# Mutating a minibinder against a secreted Haloferacales glycoprotein

The binder covered the C-terminal strands of its target, a secreted glycoprotein from Haloferacales, together with one face of a nearby helix.

Target: MNRRELLQLTGVSLGFIATGCVGIDPPQDTDSDSDQSENSTPGLDANTETTQTPDPDQSETPSFAEINAEARQTLDPDHSIQIKNELSDPVNVRATVTRETTGETVHNQTYTLQPDATVMAYNTRQANPDSIEEFNVSVTANGSTDSFLVETDQCMGDVIAQVTESEGIDMVYSIC

Starting 71-residue binder: QLKFRFVDLPKPKQPKPGVLHINFRPRKDEDGEKIFEYGLSPEAYYKGKKLSEKQIEEQFENSLKTLEKLQ

The binder's second strand paired with the target, I22 and F24 making backbone hydrogen bonds to target I175 and Y173, respectively. Binder L51, Q55 and Q59 gathered around target F64, while T66, L67 and L70, further along the binder's helix, covered target I175. All structures and effects on binding here are a model's predictions, presumably reasonable but never measured.

## 1. R5Y/E61Q/N62Y

The modeled complex suggested that R5Y/E61Q/N62Y loosened binding relative to the starting design. Positions 5 and 61 stayed off the interface, while Y62 leaned on target A65 and N68, which asparagine had only grazed. The binder moved, costing T66 its hydrogen bond to target C176 and L70 its contact with target I175. The bulky ring may have displaced the helix, though it was not tested alone.

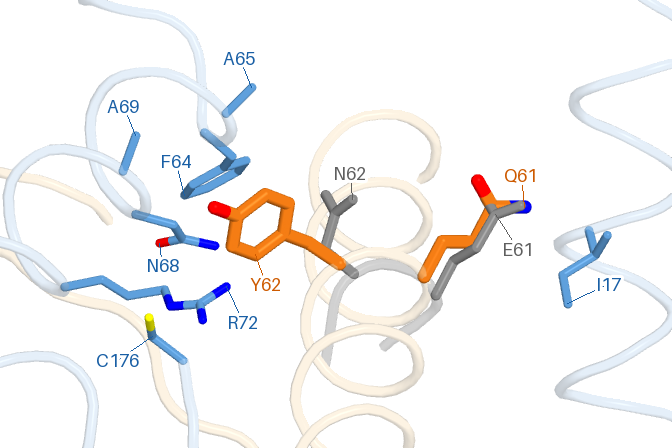
N62Y and E61Q near target F64, A65 and N68, with old side chains gray, new ones orange and target residues blue. Dashes in these pictures mark polar contacts in a single prediction; the discussion ignores those that don't recur across predictions.

## 2. K13E/P15K/D31N

Our model estimated that K13E/P15K/D31N left binding about the same. Unlike proline, K15 reached the target, forming salt bridges with D76 and D158, but binder P12 lost target D158. Neither E13 nor N31 made lasting contact. The new charge pairs brought no net gain in this combination, and the starting design stayed.

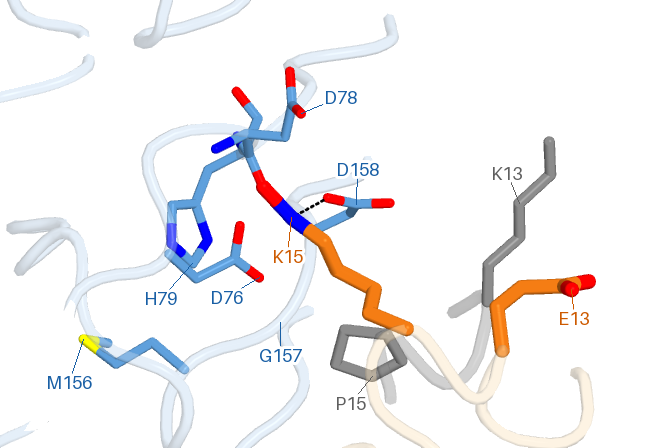
P15K and K13E near target D76, D78 and D158.

## 3. P17N/G39Y/L40V

For P17N/G39Y/L40V, the prediction was enhanced binding. None of the original residues had held the target. Now N17 hydrogen-bonded to target Q154 and V40 rested against target F16, while Y39 remained free. Binder K13 also gained a salt bridge to target D158. Any of these contacts could have helped, and all three mutations were carried forward.

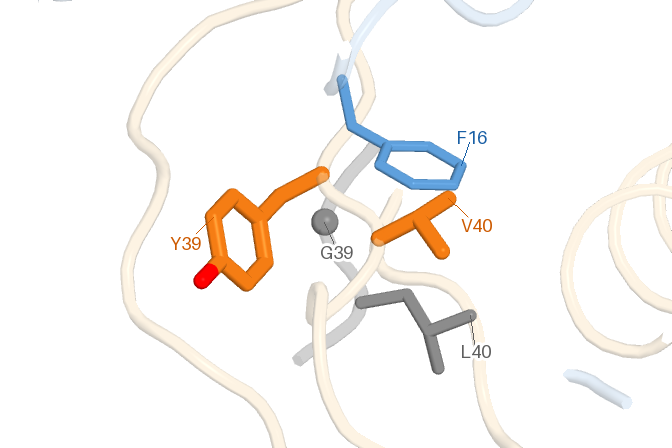
L40V and G39Y with target F16.

## 4. P12L

Engineered into the best design so far, P12L was predicted to tighten binding. Proline had only brushed target S174, whereas leucine lay across target D158, I160, V172, Y173 and S174. Its longer aliphatic side chain probably covered nonpolar strand surface that proline filled poorly. Binder H21 also replaced N23 as hydrogen-bond partner to target S174. The mutation was kept.

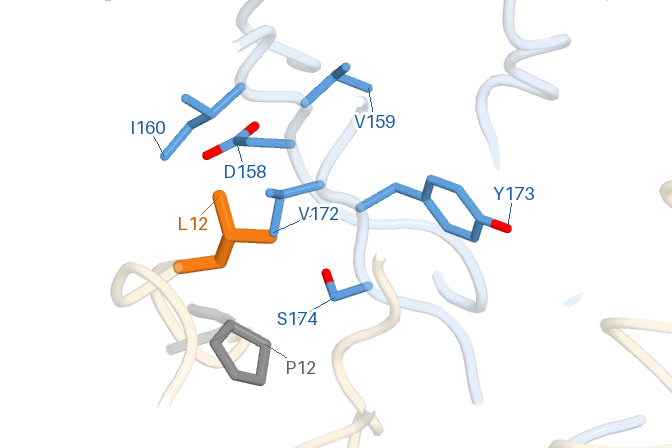
P12L among target D158, I160, V172, Y173 and S174.

## 5. R5D/E30Y/T66Q

The modeled complex suggested that R5D/E30Y/T66Q bound more loosely than the best design so far. D5 gained a hydrogen bond to target T19, and Y30 found no partner. Q66 still touched target I175 but lost threonine's hydrogen bonds to target R72 and the C176 backbone. Glutamine may have been too long for that geometry, although the other mutations could have contributed.

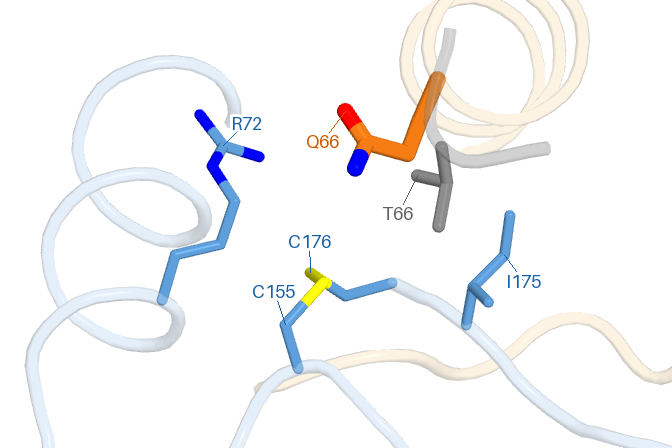
T66Q beside target R72, I175 and C176.

## 6. L2K/R5K/K54E

Our model estimated that L2K/R5K/K54E made little difference to binding, so it was not kept. Binder L2 had merely skimmed target L7, and none of the new side chains engaged the target. Binder T66 lost its hydrogen bond to target R72, hinting that this bond was dispensable.

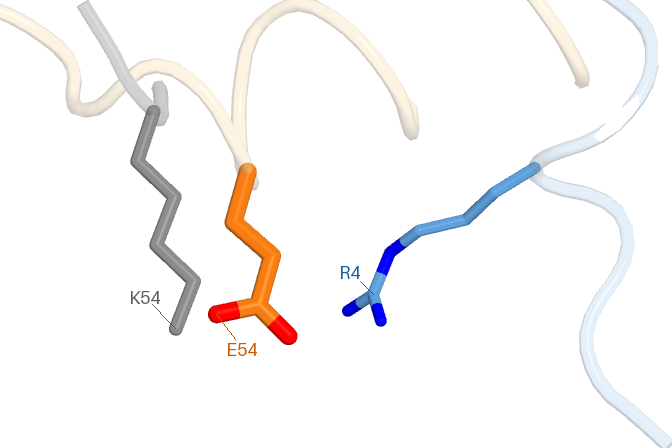
K54E with target R4.

## 7. S52T

For S52T, the prediction was essentially unchanged binding. Neither serine nor threonine held the target from this loop position, so the extra methyl group presumably had nothing to bury against. Serine stayed.

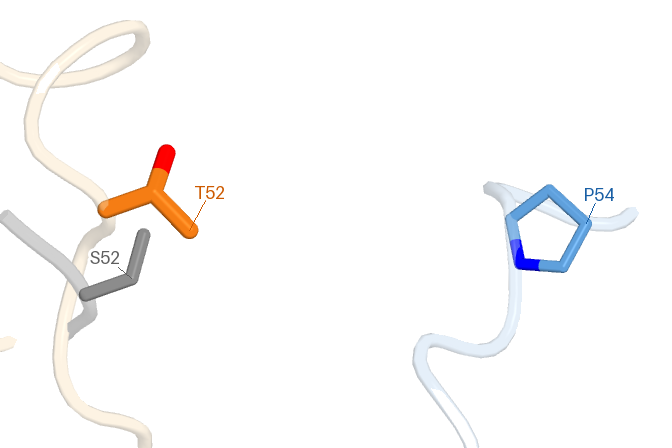
S52T with target P54.

## 8. L2A/K47R/I56V

Introduced into the best design so far, L2A/K47R/I56V roughly preserved predicted binding. Shortening L2 and I56 removed only glancing contacts with target L7 and L14, and position 47 remained outside the interface. The hydrogen bond to target S174 passed from binder H21 back to N23. This mutant was set aside.

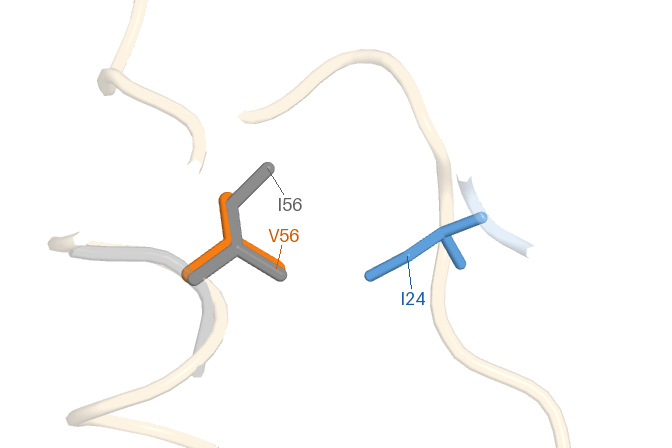
I56V with target I24, the old binder superimposed on the new pose.

## 9. T66R

The modeled complex suggested that T66R weakened binding. Arginine formed salt bridges with target E151 and D153, but brought its positive charge close to target R72 and gave up threonine's hydrogen bonds. Binder H21 also lost its bond to the target C155 backbone. Repulsion may have mattered, but Q66 and R66 both lacked the bond to the target C176 backbone, suggesting that a short hydroxyl side chain fitted better. Threonine stayed.

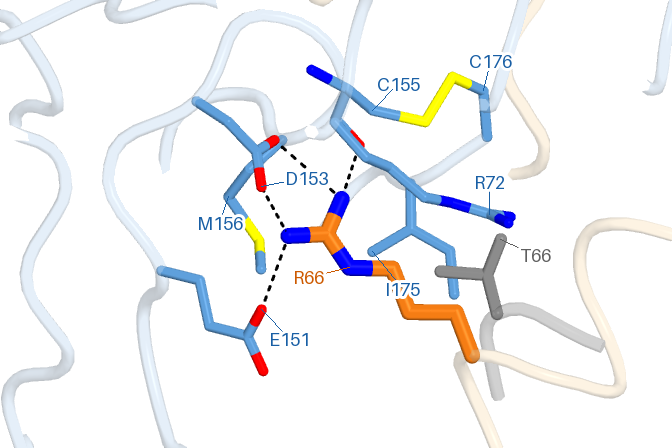
T66R among target R72, E151, D153 and C176.

## 10. S41P

Our model estimated that S41P boosted binding, and this mutant became the best design so far. The contacts did not explain why: neither residue engaged the target, and binder V19 lost target C176. Proline restricts the backbone and might have steadied the loop, but that is conjecture.

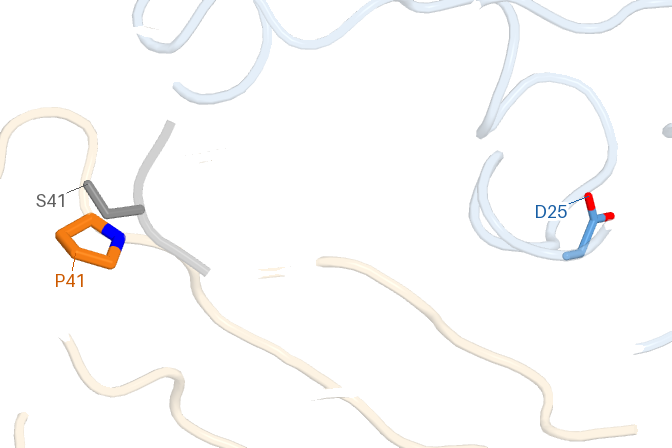
S41P with target D25.

## 11. F6Q

For F6Q, the predicted call was no appreciable change in binding. Phenylalanine on the binder's first strand had lacked a stable target partner. Glutamine touched target V22, and binder V19 regained target C176, but these additions apparently counted for little. F6 was retained.

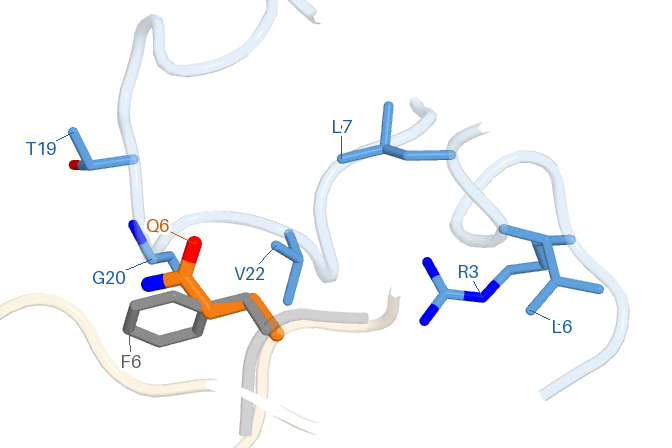
F6Q near target T19, G20 and V22.

## 12. N17P

Built into the best design so far, the reversion N17P was predicted to loosen binding. Proline, lacking a side-chain amide, lost both the hydrogen bond and the packing with target Q154, and binder V19 came away from target I67. This isolated one mutation from the third mutant and supported a contribution from N17 itself, which was retained.

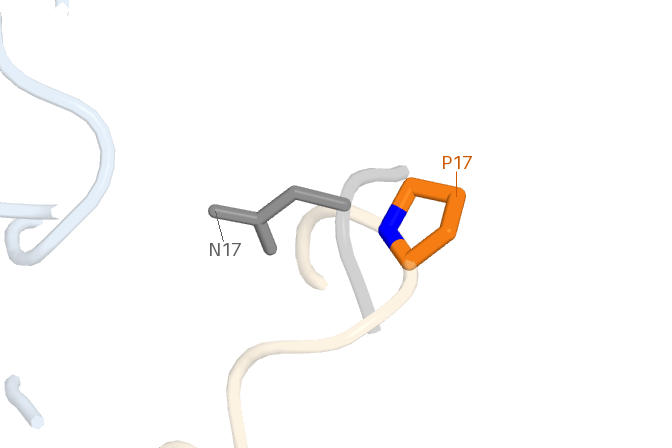
N17P, with the old binder superimposed on the new pose.

## 13. F4Y/F6L/N17P

The modeled complex suggested that F4Y/F6L/N17P bound far more loosely than the best design so far. The bond to target Q154 vanished again, and binder V19, H21 and Q55 lost target I67, C155 and F64, respectively. Positions 4 and 6 made no lasting target contact before or after, so the penalty beyond N17P alone may have arisen indirectly, through the binder's own packing.

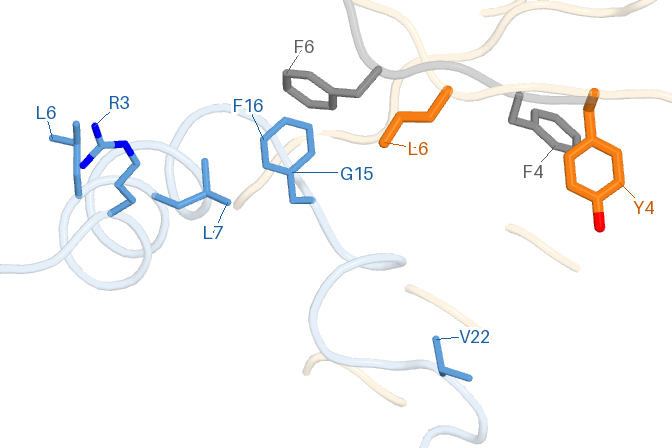
F6L and F4Y with target L6, L7, F16 and V22.

## 14. L12Y

Our model estimated that L12Y greatly diminished binding. Of the broad patch leucine had covered, tyrosine kept only target V172, which binder P10 in turn lost. The rigid ring was probably the wrong shape to settle across these strands, and leucine stayed.

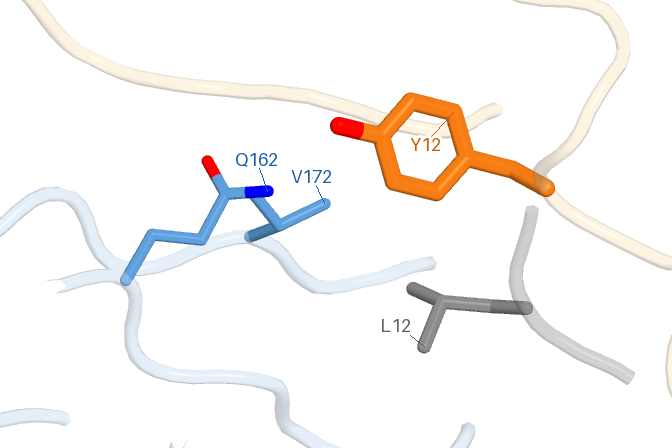
L12Y near target Q162 and V172, the old binder superimposed on the new pose.

## 15. F24D

For F24D, the prediction was sharply reduced binding. Phenylalanine had lain against target Y173 and I175, its backbone bonded to Y173. Aspartate bonded instead to the target M171 backbone and sat among F148, M171 and Y173, poor company for a carboxylate. The strand pairing appeared to have slipped, and binder L12 and N17 lost contacts too. F24 was retained.

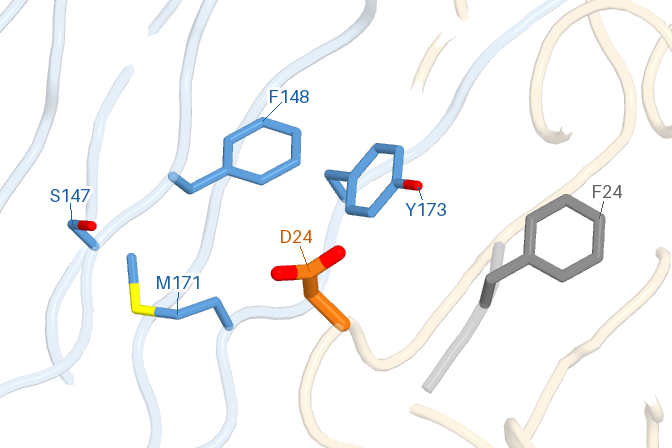
F24D near target F148, M171 and Y173, the old binder superimposed on the new pose.

## 16. L12V/F24S/F60R

Engineered into the best design so far, L12V/F24S/F60R was predicted to loosen binding severely. V12 lost leucine's whole patch. S24 kept the backbone bond and contact with target Y173 but no longer reached I175, while position 60 was off the interface either way. Lost hydrophobic coverage was the likely cause, though the mutations' shares could not be separated.

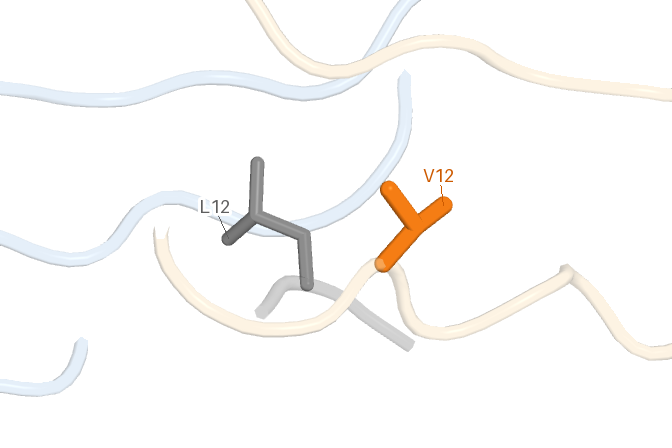
L12V, with the old binder superimposed on the new pose.

## The final design

The tenth mutant was the overall best, carrying P12L/P17N/G39Y/L40V/S41P. It was predicted to bind far better than the start, with a confidently modeled interface.

Final binder: QLKFRFVDLPKLKQPKNGVLHINFRPRKDEDGEKIFEYYVPPEAYYKGKKLSEKQIEEQFENSLKTLEKLQ

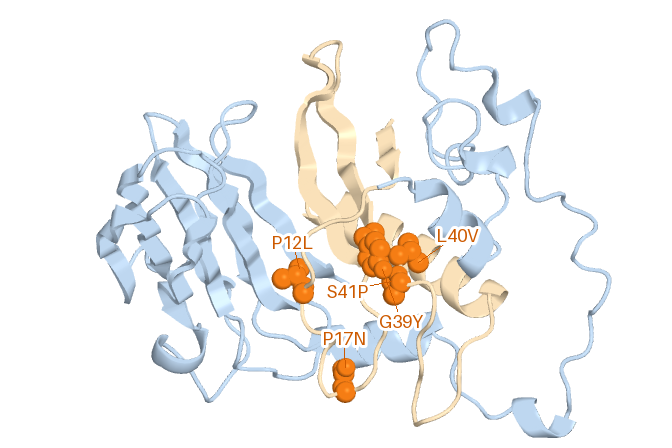
The final complex, with the target pale blue, the binder pale orange and side chains that differ from the start as orange spheres.

## What this target wants

The predictions favored a binder strand paired through I22 and F24 with target I175 and Y173, with a large hydrophobic side chain at position 24. Around it, they preferred leucine at 12 over target I160 and V172, asparagine at 17 for target Q154, and threonine at 66 for the target C176 backbone. Proline at 41 helped without direct contact, whereas Y39 and V40 were never tested separately.

Binder Y46, L51 and Q55 covered target F64, binder L67 lay against target Y173 and I175, and binder R27 formed a salt bridge with target D170, though none of these was varied.

The predictions argued against proline, tyrosine and probably valine at binder position 12, proline at 17, aspartate and probably serine at 24, and long polar or positive side chains at 66. Side chains that fitted their site and preserved backbone hydrogen bonds appeared to matter more than added salt bridges.